Side-chain requirements for a nanobody against a Vibrionaceae PRD domain-containing protein

The site on this PRD domain-containing protein from Vibrionaceae posed a problem of mixed chemistry. Its helices and loops set acidic and amide groups among hydrophobic side chains, so a binder had to cover nonpolar surface while compensating polar groups for the water it displaced.

Target sequence: MISQVAHDGTVKAVDLLVSEWQLDTSTEQLQMAMTHLARATDRILSDQPITQGLDEDILAEIISDDDFPVIQATNRQILGGFGIEQAPDAENTFFLSNLFSLYCAK

Starting nanobody (VHH): QVQLQESGGGLVQAGGSLRLSCAASAAFANIAAFGWYRQAPGKERAAAAAAAPSGSGYAADSVKGRFTISRDNAKNTVYLQMNSLKPEDTAVYYCAAVDSRRNFQLYWGQGTQVTVSS

Folding the sequences together gives this model.
């Protein structure tokens, strides 16, 4: 069960990813990533974020990828759709990881 | 808002070495990573190396074994040691910082030119 804000922001995120990355809305990968996004943003909005983020070395590998600037910019735009100006670090690392995986599969 | 200033670029012969420095304008204990990107003539900007807060370094395959990144957290400075330079390494090198408190936003320096002659 997710809030209306999480639902509406997730619809915006799907629309953005389909239009910008030409992702297929029927794939399990996109559906699971968007389910995670909706649940994670509800945690953030209810002040119950996770505290343990992605492994530091895996995160460094993602950050050092040629595509990281695009992925970071897209994450910021998606968070804006939820009205989230700043997400907690741990939640952000999983957002970035999911977007990286989607970008590679597009 | 992070401001970055690169230094140490220049002209060097193939096989030579250069050390790039990048100083951040303010103490940012929450910088999740420093990195170096490079842009060769006619090419898109590409990642070269990154360092995690722990000091663990990561280098792109094309420069692995030749480039070493390090960071001095007390000085908010990151270094790129470039050894065994090749003409293919000729590029503008940009320092980048990833600020976790700004949704992992990348901040870029102005760039420093590295030219490797044969």
């Amino acid at each position: 069960m997710i809030s209306q804000v999480a639902h509406d922001g997730t619809v915006k995120a799907v629309d953005l990813l389909v239009s910008e990355w030409q992702l297929d809305t029927s794939t399990e990968q996109l559906q699971m990533a968007m389910t995670h996004l909706a649940r994670a943003t509800d945690r953030i909005l209810s002040d119950q974020p996770i505290t343990q983020g992605l492994d530091e070395d895996i995160l460094a590998e993602i950050i050092s990828d040629d595509d990281f600037p695009v992925i970071q910019a897209t994450n910021r735009q998606i968070l804006g759709g939820f009205g989230i100006e700043q997400a907690p670090d741990a939640e952000n690392t999983f957002f970035l990881s999911n977007l990286f995986s989607l970008y590679c599969a597009k | 808002q992070v401001q970055l200033q690169e230094s140490g670029g220049g002209l060097v012969q193939a096989g030579g070495s250069l050390r790039l420095s990048c100083a951040a304008s303010a103490a940012f204990a929450n910088i999740a990573a420093f990195g170096w990107y490079r842009q060769a003539p006619g090419k898109e900007r590409a990642a070269a190396a990154a360092a995690a807060p722990s000091g663990s370094g990561y280098a792109a395959d094309s420069v692995k074994g030749r480039f070493t990144i390090s960071r001095d957290n007390a000085k908010n400075t990151v270094y790129l040691q470039m050894n065994s330079l090749k003409p293919e390494d000729t590029a503008v090198y940009y320092c980048a910082a990833v600020d976790s408190r700004r949704n992992f936003q990348l901040y870029w320096g102005q760039g420093t030119q590295v030219t490797v002659s044969s």

All structures and effects on binding were computed from a model's assessment of the interface, and none was measured. Numbering is sequential along each chain and follows no antibody scheme, and residues belong to the binder unless assigned to the target.

Initially, CDR3 reached from target I63 and F68 to target Q86 and N92, CDR2 lay along target E56 to S64, and the framework met target I63, D66 and P69. Each mutant was made from the best design so far, called the parent sequence.

(1) Mutation of F to G at position 104 gave a large predicted loss of binding relative to the parent sequence. In CDR3, F104 had rested against target L59, D89, N92, T93 and L96, whereas the mutant could not be placed reliably on the target. Glycine probably left this surface uncovered and loosened the loop.

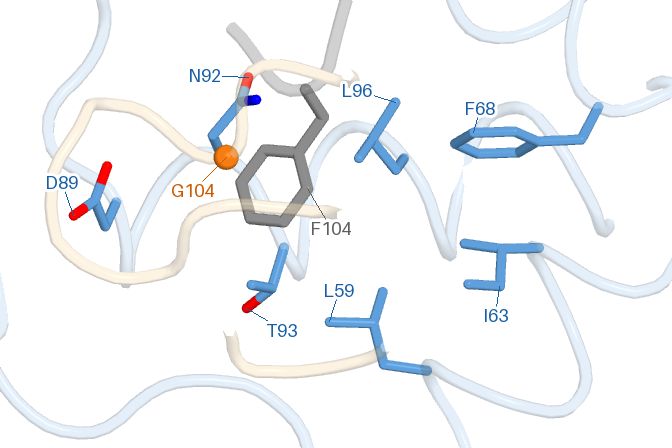
F to G at position 104, with the old side chain gray, the new residue orange and target residues, including L59, N92, T93 and L96, blue. In every panel, a dashed line is a polar contact in that particular model; only those that persist from model to model count as bonds in the text.

(2) The mutation A to F at position 50, in CDR2, was predicted to be roughly neutral. A50 had touched target S64, and the ring also reached target I63. S54 gained a hydrogen bond to target E56, but R101 lost its backbone bond to target Q86 and L106 left target F68. These changes may have cancelled, and A50 was retained.

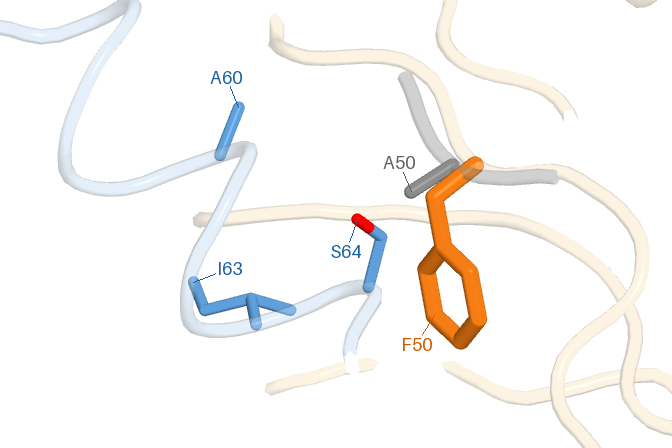
A to F at position 50, beside target A60, I63 and S64.

(3) The mutant with P to S at position 53 was expected to bind more avidly than the parent sequence. In CDR2, P53 had only grazed target E56, and serine made no lasting contact, suggesting an indirect benefit from a freer backbone. A52 now met target A60, S54 exchanged its backbone bond to target E56 for packing, and N103 gained a hydrogen bond to target Q86. S53 was carried forward.

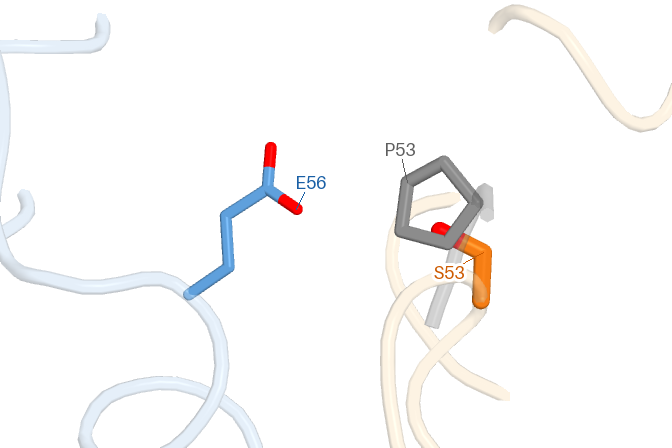
P to S at position 53, near target E56.

(4) Next to the parent sequence, the mutant with S to D at position 100 and F to L at position 104 was predicted to bind far worse. S100 had brushed target D89, and F104 had contacted target L59, I63, N92, T93 and L96. No dependable complex emerged. Repulsion between carboxylates, loss of the broad aromatic face, or both could have been responsible.

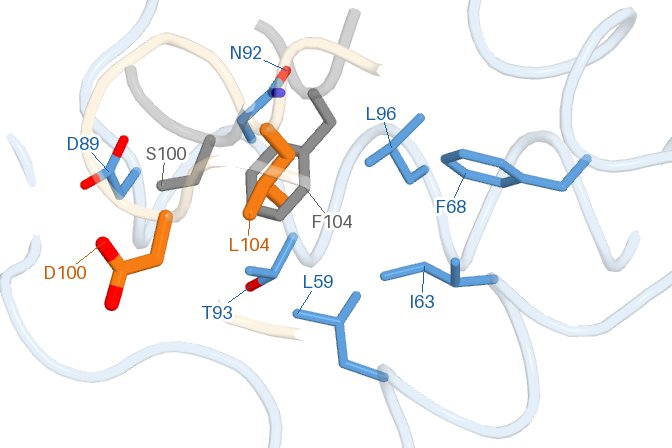
S to D at position 100 and F to L at position 104, with target residues including I63, D89 and L96.

(5) With R to G at position 102, modelled engagement of the target was far poorer than for the parent sequence. R102 had made only marginal contact with target Q86, so its contacts did not explain why the binding mode became uncertain. Glycine may have made CDR3 too mobile.

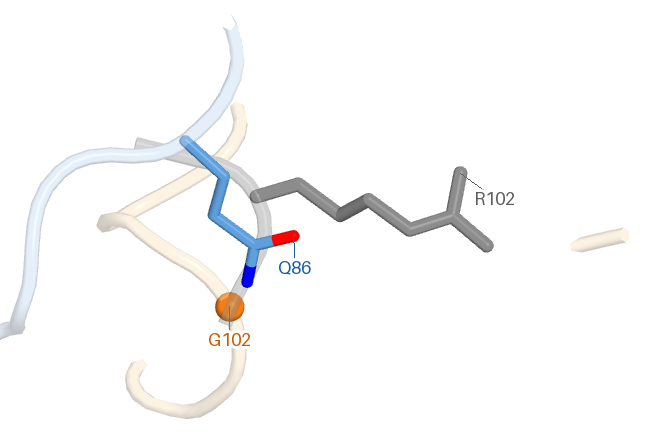
R to G at position 102, beside target Q86.

(6) Under S to K at position 54 and N to H at position 103, the predicted interface became much weaker. S54 had lain against target E56, while N103 had hydrogen-bonded to target Q72, Q86 and N92 and the backbone of target E85 and A87. The mutant had no well-defined placement. Histidine plausibly fitted this network poorly, although its effect could not be separated from that of lysine.

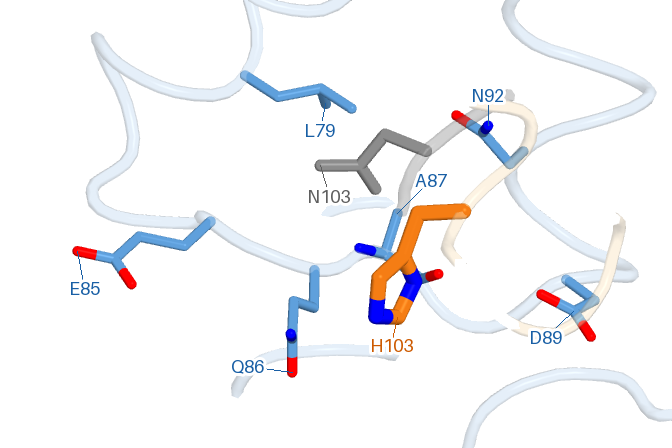
N to H at position 103, with target residues including E85, Q86, A87 and N92.

(7) Binding was examined for A to S at position 29 together with R to G at position 102, and the result was a large predicted loss. A29, in CDR1, had no persistent target contact, and R102 had scarcely reached target Q86. As with G102 alone, no convincing complex formed, so serine offered no evident rescue.

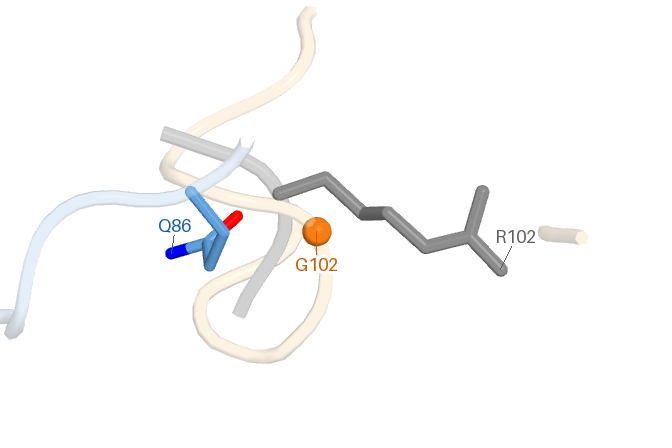
R to G at position 102 near target Q86, with the mutant laid onto the earlier design's pose.

(8) The mutation L to R at position 106 was computed to give a much worse binder. L106, in CDR3, had covered target F68 and P69, and the arginine mutant could not be positioned with confidence. Burying a charge against this nonpolar patch was probably costly.

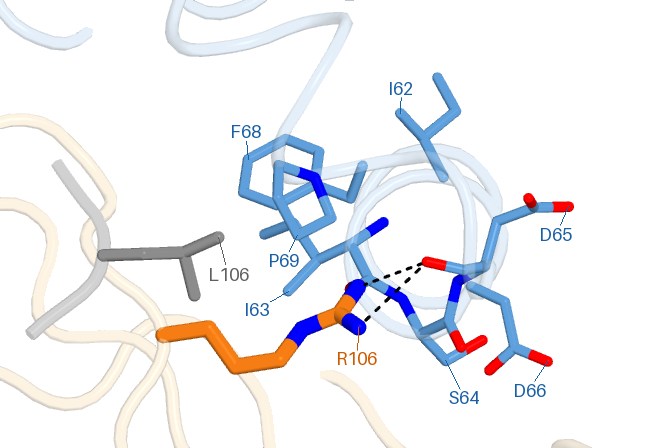
L to R at position 106, with target residues including D66, F68 and P69.

(9) The mutant with V to L at position 98 and S to R at position 100 was predicted to bind more tightly than the parent sequence. V98 had touched target F68, and the longer leucine also reached target I63. Where S100 had only skimmed target D89, R100 lay against it in a salt bridge and made a backbone hydrogen bond to target Q86. Framework Y37 also bonded to the backbone of target I63, although some alanine contacts were lost. Fuller packing and charge pairing were both plausible causes, and both mutations were kept.

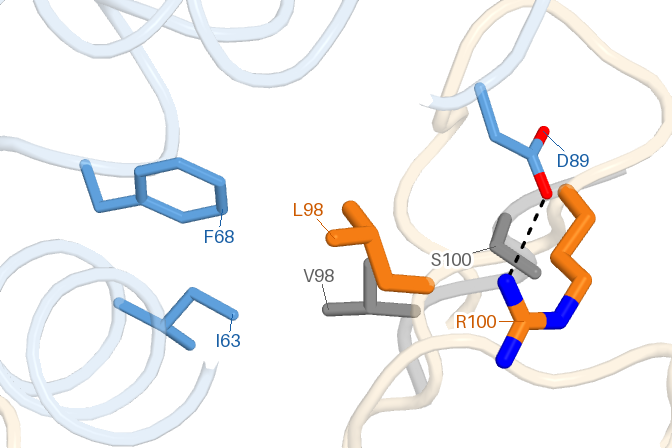
V to L at position 98 and S to R at position 100, with target I63, F68 and D89.

(10) Compared with this new parent sequence, the mutant with R to G at position 102 was predicted to bind better. The backbone of R102 had bonded to target Q86, and that of G102 bonded to target R76 as well. N103 gained packing against target N92, and the F104 backbone bonded to target Q72. This mutant differed from mutant 5 only by L98 and R100, which perhaps anchored CDR3 enough for flexibility to become useful. G102 was carried forward.

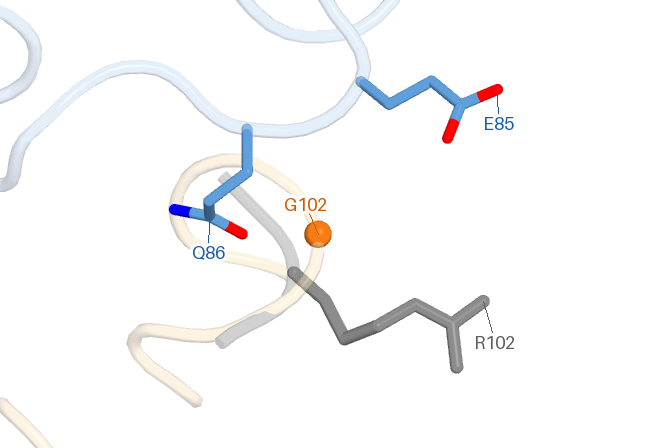
R to G at position 102, beside target E85 and Q86.

(11) With F to G at position 104, predicted engagement fell far below that of the parent sequence. F104 had contacted target D89, N92, T93 and L96, with a backbone bond to target Q72, and without it no reliable arrangement was found. The accumulated mutations apparently could not replace the ring.

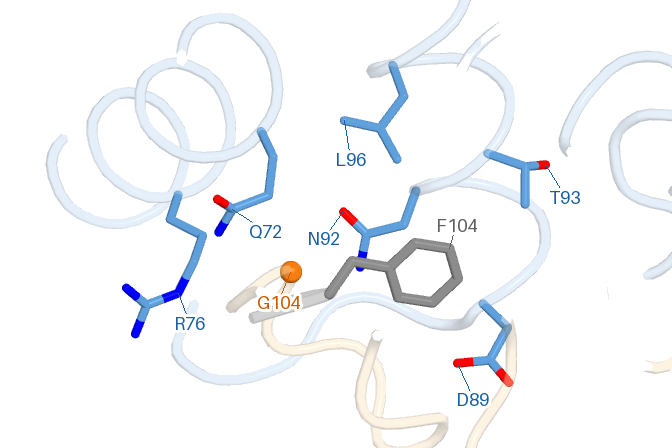
F to G at position 104, laid onto the earlier design's pose, with target residues including Q72, N92 and L96.

(12) Under L to A at position 98, the modelled interface became weaker. Alanine kept contact with target I63 but lost target F68, and framework Y37 parted from target P69. New backbone bonds from G102 and N103 to target Q72 seemingly did not compensate for the underfilled hydrophobic patch, and L98 stayed.

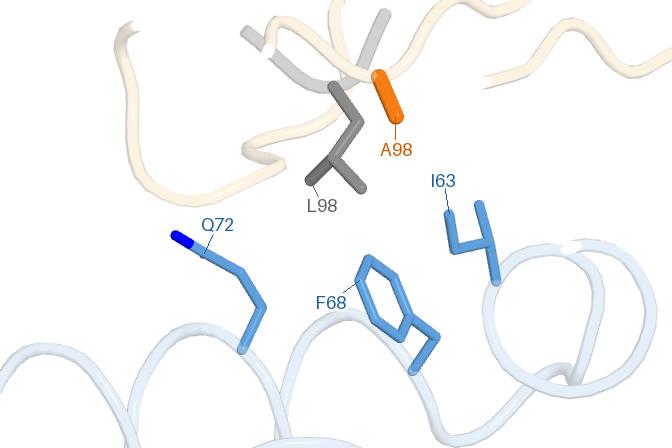
L to A at position 98, with target I63, F68 and Q72.

(13) For R to H at position 100 combined with N to D at position 103, the computed result was a large loss of binding. R100 had paired with target D89, and N103 had bonded to the backbone of target I84, E85 and A87. No credible complex remained. Histidine is shorter than arginine and mostly uncharged, while aspartate lacks the amide's hydrogen-bond donor, so either could have been responsible.

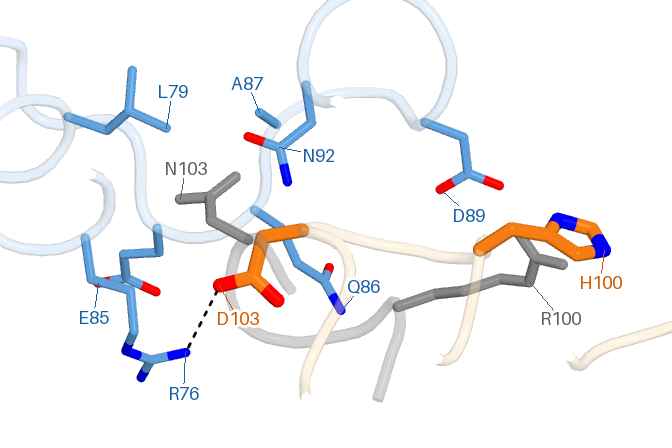
R to H at position 100 and N to D at position 103, with target residues including E85, Q86, D89 and N92.

(14) The mutation F to Y at position 104 was predicted to make a far poorer binder. Phenylalanine had fitted against target D89, N92, T93 and L96, but the tyrosine mutant had no trustworthy placement. The added hydroxyl may have lacked room or a hydrogen-bonding partner.

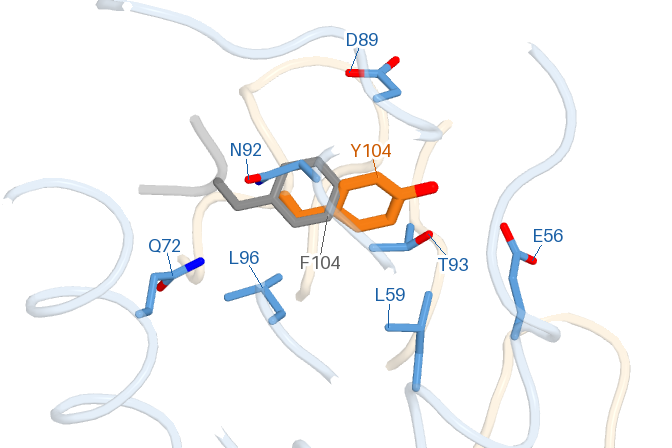
F to Y at position 104, with target residues including L59, N92, T93 and L96.

(15) The mutant with L to V at position 98 and R to S at position 101 was expected to bind less avidly than the parent sequence. Valine kept target F68 but lost target I63, while S101 made a backbone bond to target Q86, which R101 had only grazed. The binder shifted, and Y37 lost its bond to target I63. Shorter reach at position 98 would agree with mutant 12, but serine may also have contributed.

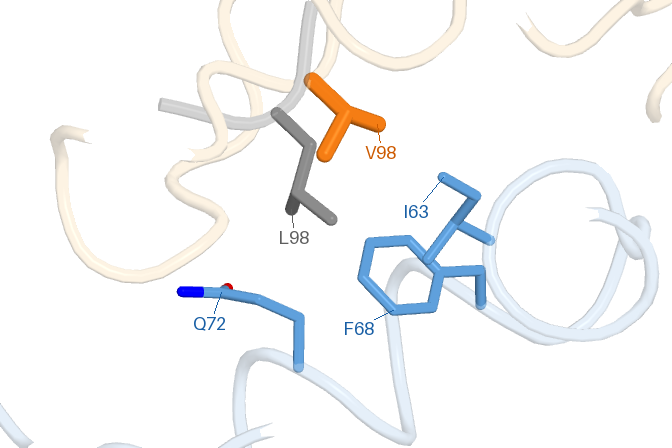
L to V at position 98, with target I63, F68 and Q72.

(16) Next to the parent sequence, the mutant with N to Q at position 103 was predicted to bind far worse. N103 had nestled against target L79, Q86 and N92, with hydrogen bonds to target I84 through A87 and to target N92. Glutamine gave no dependable complex, suggesting that one extra methylene put the amide out of register with its partners.

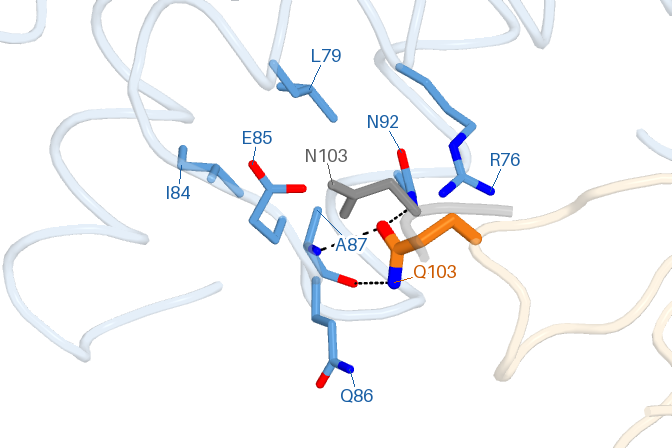
N to Q at position 103, with target residues including I84, E85, Q86, A87 and N92.

The best design overall was mutant 10, which combined P to S at position 53, V to L at position 98, S to R at position 100 and R to G at position 102. Its interface was modelled with confidence, and it was predicted to bind far better than the starting nanobody.

Final sequence: QVQLQESGGGLVQAGGSLRLSCAASAAFANIAAFGWYRQAPGKERAAAAAAASSGSGYAADSVKGRFTISRDNAKNTVYLQMNSLKPEDTAVYYCAALDRRGNFQLYWGQGTQVTVSS

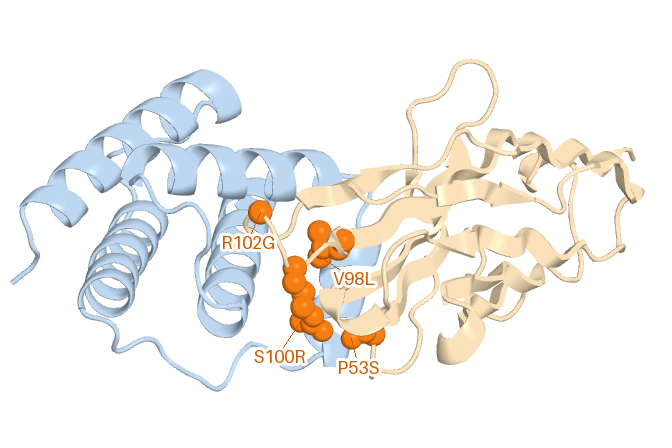
The final complex, with the target pale blue, the binder pale orange and side chains that differ from the start as orange spheres.

The predictions favored an interface carried by CDR3. It called for phenylalanine at position 104 against target N92, T93 and L96, and the short amide of asparagine at position 103 along the target loop from I84 to A87. Leucines at positions 98 and 106 suited the nonpolar patch of target I63, F68 and P69. Arginine at position 100 complemented target D89, although its contribution was never isolated. In CDR2, serine was preferred to proline at position 53, and extra bulk at position 50 brought no gain.

The predictions disfavored glycine or tyrosine at position 104, a longer amide at 103, arginine at 106 and alanine at 98. Glycine at position 102 was favored only once L98 and R100 were present, so a mutation rejected in one sequence merited another look after its neighbors changed.